The target is a C-type lectin domain-containing protein from Neognathae.

Target sequence: MLSYSSYILIGLAALSVTCHAASNYPGIFGVPGIPGGDGPRGPPDFLAAQLYNAVANLQHQLLQVEAVLALNGKIRKVGDKIFASNGKKADFASALRTCEEFGGTLATPKNVEENKAIMDIVKQYNQYAFLGIREGEIPGQFKYINSMPLTYSNWRQHQPDGKGREKCVEMFTDGTWNDRKCNVYRLTICEF

Starting minibinder: KKKKKITEEEEEKIIIMMMKFIRIIKKLKKMLRILAKIIKKMMKKGKGGDGDKIKILSKAVGDVQATLQELKKAMIEMMKKAKQ

In silico complex, binder last:
């Protein structure tokens, strides 16, 4: 497999090619297929089609940018979700605040694939991480931060066992979950 | 030669920048989805709408393009620093 440095070089090469294609277009704004100022003349449905193609091109470029970030090994993508960590340990409230400041929330696995992606980050840092899951009003009943009931869980054998004393949830390096006190320090992983 | 003592601090700054890039990417993805829906609806009605709507949408698409170009430049700079 390629080394980390090789992934960075491949990422730079891919980004350079994308920038080259974008820079070949004239116009005030430099948007592909959309002229500056008034743009090409034509019937409104022709101009709308040109604009639609420009949007599709930008969507494609954005996917390429996303792929470059994923090649750095610092993020994981599952469907439309992106998981990333700042590598820092914090208590639950601080970790949640950090994620919200970046426009996301705490990593919250909703299925096996998401759980695996978060586990890979936990393994990469070798640090347990808080999940966006809290114990509700009833001891033993856990809910997402938005108060919706869990639709997926991966509790370790015999967990949760805190009986209302451990209201937060952490992920171990094997991807299984444990209830934990919210004031301990764990890896911050955010989802976007 | 010495290991980079500043590597941990520089790595933290790079990760923070990556999280900011993710936020911008999500915003641009949402804006592009909305624009695509609006334009596709205009195309299906068989009337392209008036020219004022096209100019407004063209400016919005141009703003997205400009933001994406700035994002690409920032990412290239970040990757060059991480390589050092």
């Amino acid at each position: 497999m390629l080394s980390y440095s090789s992934y960075i070089l491949i990422g730079l090469a891919a980004l350079s090619v994308t920038c080259h294609a974008a820079s070949n277009y004239p116009g005030i704004f430099g948007v592909p297929g959309i002229p500056g100022g008034d743009g090409p003349r034509g019937p409104p449905d022709f101009l709308a089609a040109q604009l639609y193609n420009a949007v599709a091109n930008l969507q494609h470029q954005l996917l390429q940018v996303e792929a470059v970030l994923a090649l750095n090994g610092k993020i994981r993508k599952v469907g439309d979700k992106i998981f990333a960590s700042n590598g820092k340990k914090a208590d639950f409230a601080s970790a949640l605040r950090t994620c919200e400041e970046f426009g996301g929330t705490l990593a919250t696995p909703k299925n096996v694939e998401e759980n695996k992606a978060i586990m890979d980050i936990v393994k990469q840092y070798n640090q347990y991480a808080f999940l966006g899951i809290r114990e509700g009003e009833i001891p033993g009943q856990f809910k997402y931060i938005n108060s919706m009931p869990l639709t997926y869980s991966n509790w370790r054998q015999h967990q949760p066992d805190g009986k209302g004393r451990e209201k937060c949830v952490e992920m171990f390096t094997d991807g299984t979950w444990n209830d934990r006190k919210c004031n301990v320090y764990r890896l911050t992983i955010c989802e976007f | 030669k010495k290991k980079k003592k500043i590597t941990e601090e520089e790595e933290e700054k790079i990760i923070i920048m990556m999280m900011k890039f993710i936020r911008i990417i999500k915003k641009l993805k949402k804006m592009l989805r909305i624009l695509a829906k609006i334009i596709k609806k205009m195309m299906k009605k068989g009337k392209g709408g008036d020219g004022d709507k096209i100019k407004i949408l063209s400016k919005a698409v141009g703003d997205v393009q400009a933001t994406l170009q700035e994002l690409k430049k920032a990412m290239i700079e970040m990757m060059k620093k991480a390589k050092q």

All structures and the effects of every sequence change are computed predictions, not measurements.

The first candidate carries L32E, L35I and I54S, and the predicted effect on binding is strongly unfavorable. In the starting design, first-helix Leu32 lies against the target's Val55, Leu58 and Gln59, and second-helix Ile54 meets target Leu47 and Ala48. No reliable bound arrangement emerges, plausibly because polar side chains suit these greasy patches poorly. The starting design remains the current lead.

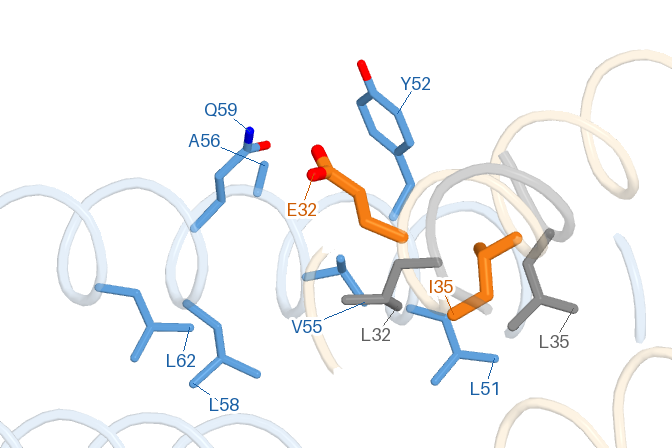
L32E and L35I near target Val55, Leu58 and Gln59, with old side chains gray, new ones orange and target residues blue. Here and below, any dashes link polar atoms that lie close in one sampled model; the discussion ignores those that don't recur across predictions.

Combining K40R, L68M and M79P likely leaves complex formation unaffected. Arg40 hydrogen-bonds to target Tyr52 and Met68 reaches target Leu58, while Pro79 gives up methionine's contact with target Val68. Gains and losses may cancel, and the lead stays.

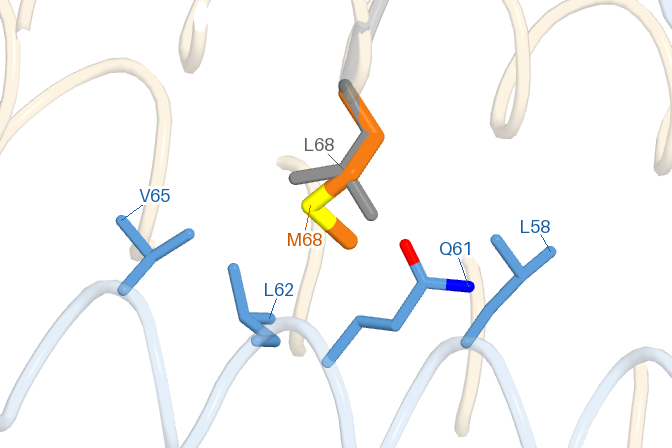
L68M beside target Leu58, Gln61 and Leu62.

With F21W, K40I and L68M, the binder is likely on par with the current lead. Trp21 only grazes target Leu69, which phenylalanine contacted well, Ile40 still meets target Tyr52, and Met68 again adds Leu58. Position 40 apparently needs no charge. None of these mutations is kept.

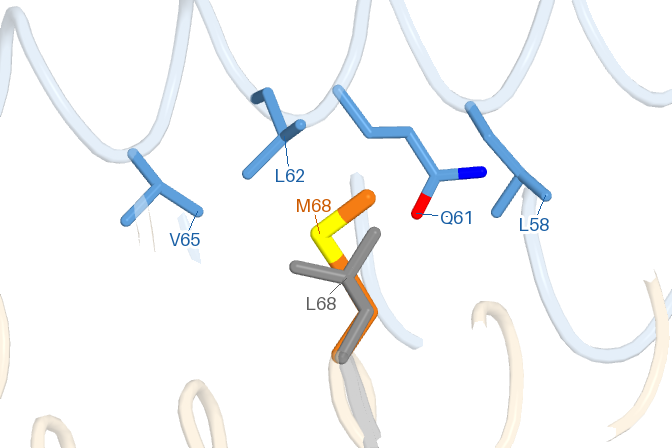
L68M with target Leu58, Gln61, Leu62 and Val65.

Consider R23M, K29Q and I54L, which together are predicted to improve binding. Met23 loses arginine's hydrogen bond to the target backbone but stays against target Phe102, a suitable partner for a nonpolar chain. Gln29 drops a salt bridge to target Glu66, which binder Lys26 picks up. Leu54 trades target Leu47 for Pro44. Credit cannot be divided, and all three enter the new lead.

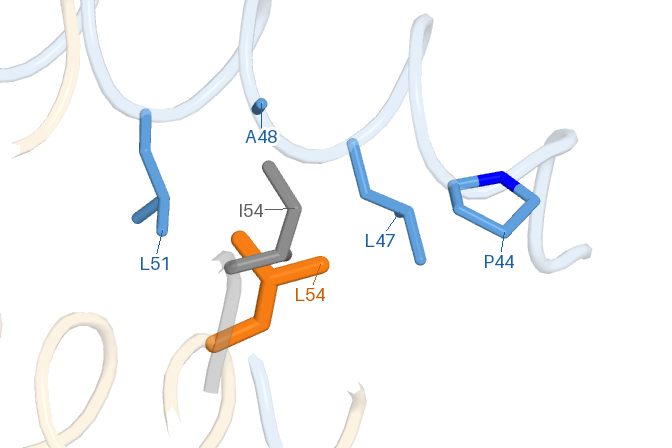
I54L among target Pro44, Leu47 and Ala48.

Versus the current lead, a candidate with M18L, I22T and A36T is expected to bind far worse. Ile22 sits among the target's Leu69, Ile75, Ile82 and Phe192, and the smaller, more polar threonine reaches only the last two. Leu18 loses target Asn72, while Thr36 remains peripheral. An underfilled hydrophobic pocket is one plausible cause.

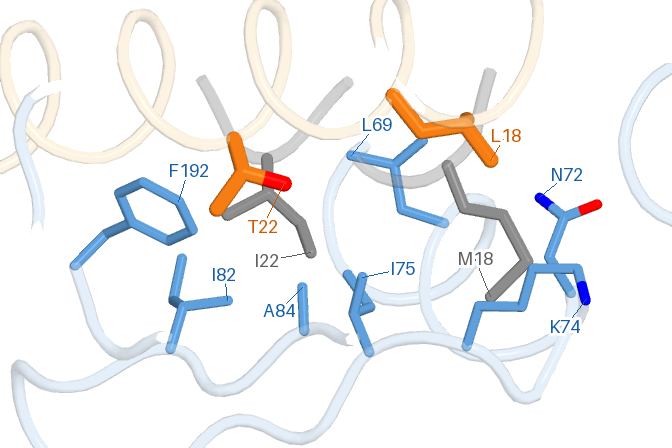
I22T and M18L near target Leu69, Asn72, Ile75 and Phe192.

For S58I, V64L and Q65P, all in the second helix, the computed verdict is unfavorable. Each gains target neighbors, with Ile58 adding Leu47 and Gln50. However, the binder shifts, and its Phe21 and Ile25 lose target Leu69 and Leu62. Extra bulk or a helix-distorting proline may disturb the wider fit.

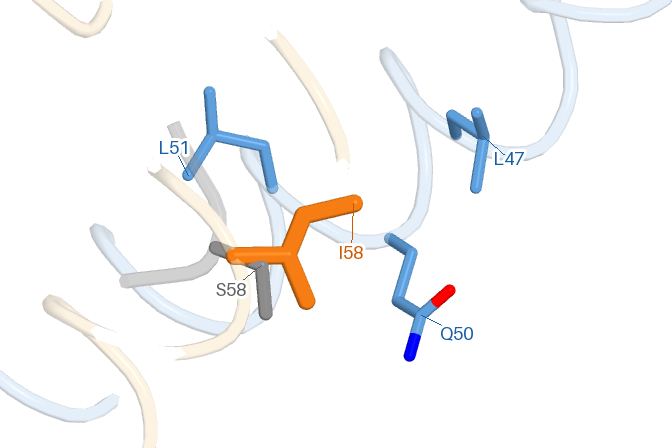
S58I beside target Leu47, Gln50 and Leu51.

Together, L28D, A36E and G49I likely make little difference to complex formation. Asp28 retains contact with target Leu62. Glu36 reaches target Tyr52 and hydrogen-bonds to Gln59, both barely within alanine's range, and loop residue Ile49 meets target Pro44 and Asp45. Placing a charge beside a leucine may offset these gains, and the lead is unchanged.

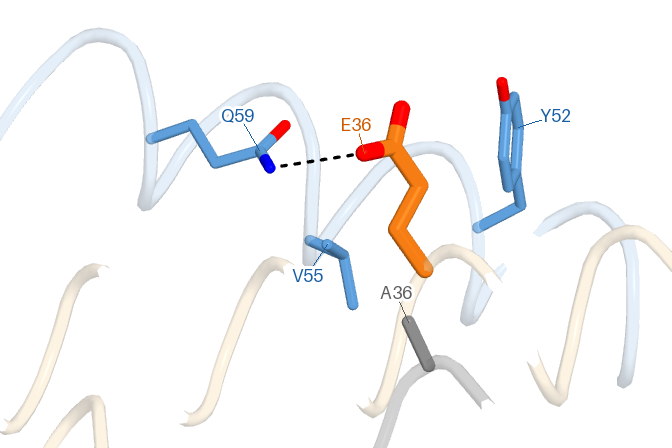
A36E with target Tyr52, Val55 and Gln59.

A binder bearing I22M, M43V and G46Y is likely poorer than the current lead. Met22 loses target Leu69 and Phe192, suggesting that shape matters here as well as hydrophobicity. The shorter Val43 keeps target Ala48 but loses Ala49 and Tyr52. New loop contacts from Tyr46 to target Pro44 and Asp45 apparently do not compensate.

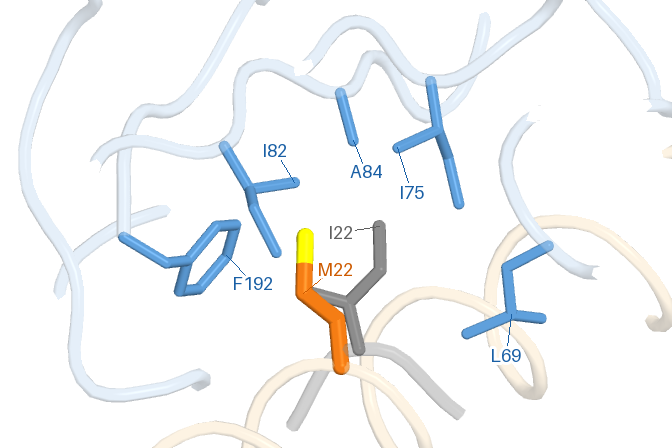
I22M among target Leu69, Ile75, Ile82 and Phe192.

Next come I24F, K26R and K40T, which are predicted to worsen binding. Position 24 has no persistent target contact with either residue. Arg26 keeps the salt bridge to target Glu66 and adds a backbone hydrogen bond, but loses lysine's nonpolar contacts with target Ile82 and Phe192. Thr40 scarcely reaches target Tyr52. Reduced packing could explain the decline.

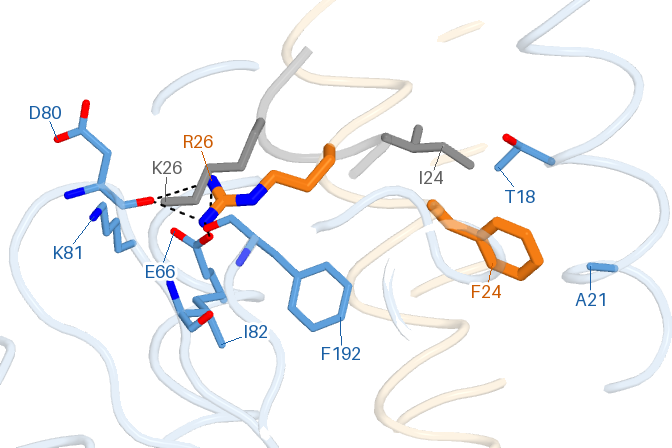
K26R and I24F with target Glu66, Asp80, Ile82 and Phe192.

Relative to the current lead, the F21H, G48T and S58A candidate is expected to bind equally well. His21 lets go of target Leu69, while Thr48 in the loop hydrogen-bonds to target Asp45 and touches Ala48. Ala58 meets target Leu51 as serine did. The loop's gain may balance the helix's loss, and nothing is carried forward.

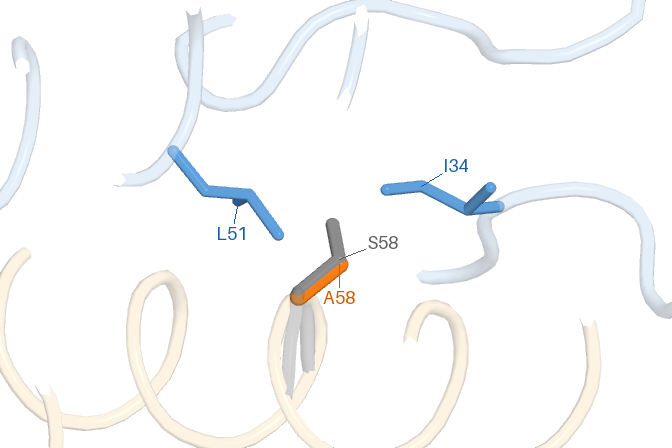
S58A near target Ile34 and Leu51.

For L32P with I39A, the prediction is strongly unfavorable. Leu32 and Ile39 cover a stretch of target helix from Ala48 to Gln59, and their replacement leaves no dependable model of the complex. Proline probably disrupts the binder's first helix, while alanine removes much of the surface that met target Leu51 and Tyr52.

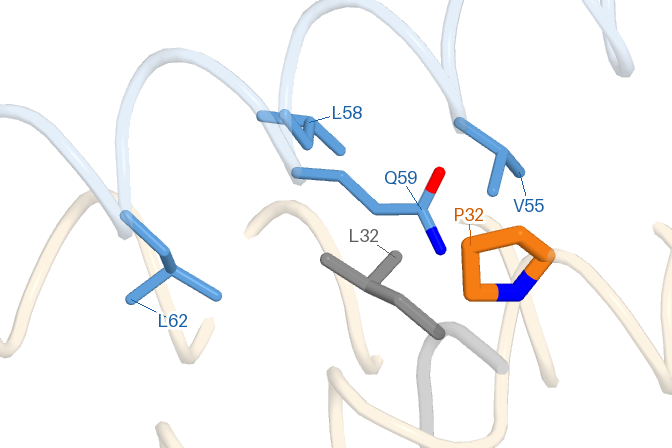
L32P beside target Val55, Leu58 and Gln59, overlaid on the earlier pose.

The set L32V, R33A and G48D likely has no real effect on complex formation. Val32 preserves leucine's target contacts and adds Leu62, so a smaller hydrophobic residue seems acceptable. Ala33, like arginine, only brushes target Gln59, and Asp48 finds no lasting partner. The lead stands.

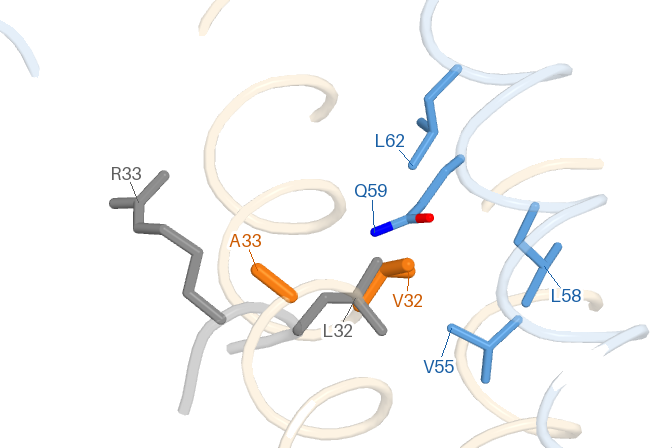
L32V and R33A near target Val55, Leu58, Gln59 and Leu62.

With M19I, M23R and L57F, the binder is likely far poorer than the current lead. Branched Ile19 gains target Ala84 but loses Asn86 and Cys190. Arg23 hydrogen-bonds to the target backbone instead of lying against Phe102, which binder Lys20 also leaves. Phe57 stays marginal. The surface around Phe102 may prefer flexible methionines, though neither mutation is isolated.

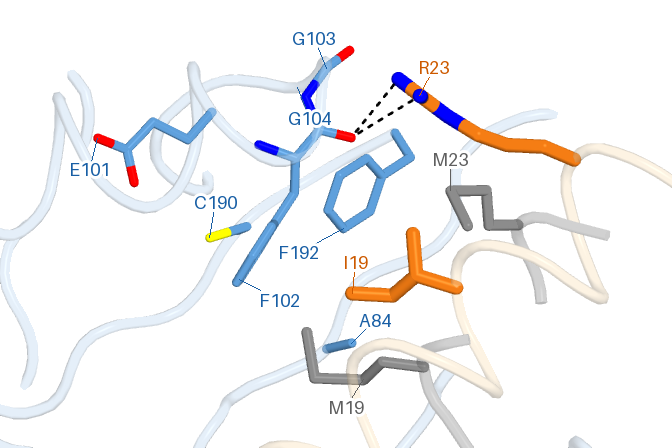
M19I and M23R around target Ala84, Phe102, Cys190 and Phe192.

Consider I15D and K20N, a pair expected to improve binding. Ile15 contacted only target Asn86. Aspartate keeps that contact, forms a salt bridge with target Lys74 and hydrogen-bonds to Tyr125, suggesting a better match to this polar site. Asn20 meets target Phe102 as lysine did. Although binder Glu12 loses its salt bridge to target Lys88, this candidate becomes the lead.

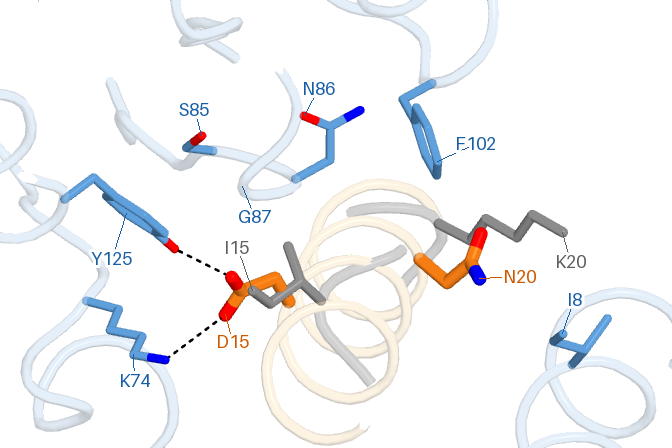
I15D and K20N near target Lys74, Asn86, Phe102 and Tyr125.

Versus the current lead, a candidate with E12Q, A36Q and G48T is predicted to bind better. Where glutamate only skimmed target Lys88, Gln12 rests against it and hydrogen-bonds to the Gly87 backbone. Gln36 reaches target Tyr52 and bonds to Gln59, and Thr48 bonds to target Asp45. Similar contacts at 36 and 48 appeared in neutral candidates, so the benefit may depend on the accompanying mutations. All three are kept.

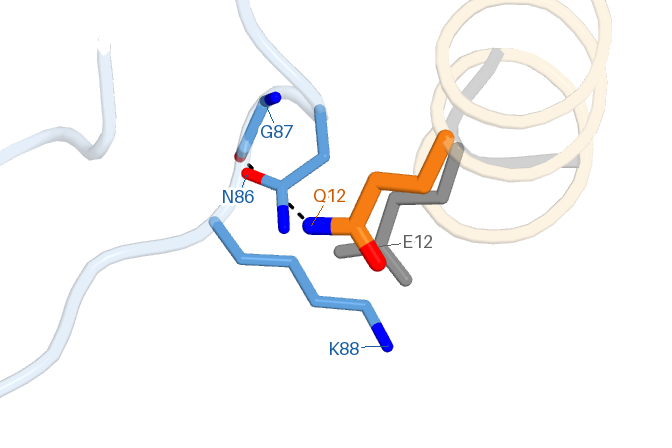
E12Q beside target Asn86, Gly87 and Lys88.

This candidate is the best overall, with a confidently modelled interface and predicted binding far better than at the start. It carries E12Q, I15D, K20N, R23M, K29Q, A36Q, G48T and I54L.

Final sequence: KKKKKITEEEEQKIDIMMMNFIMIIKKLQKMLRILQKIIKKMMKKGKTGDGDKLKILSKAVGDVQATLQELKKAMIEMMKKAKQ

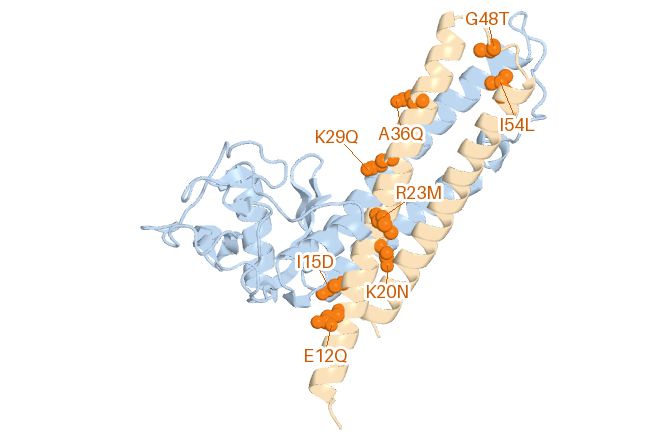
The final complex, with the target pale blue, the binder pale orange and side chains that differ from the start as orange spheres.

Against this target, the predictions favor a long hydrophobic face on the binder's first helix. That means methionines at 19 and 23 against target Phe102, isoleucine at 22 by target Ile82 and Phe192, leucine or valine at 32 by target Val55 and Leu58, and substantial nonpolar residues at 39 and 43 by target Tyr52. Lysine at 26 appears useful for both packing and polar bonding. In the second helix, leucine at 54 covers target Pro44, Leu47 and Ala48, and a small residue seems sufficient at 58.

Around this face, the predictions favor polar residues with a partner in reach: Asp15 for target Lys74 and Tyr125, Gln12 for the target's Gly87 backbone, Gln36 for target Gln59 and Thr48 for target Asp45. They caution against charge at 32, proline amid the helical contacts, and shrinking the hydrophobic anchors to alanine, serine or threonine. Because mutations were tested in groups, each of these preferences is an inference.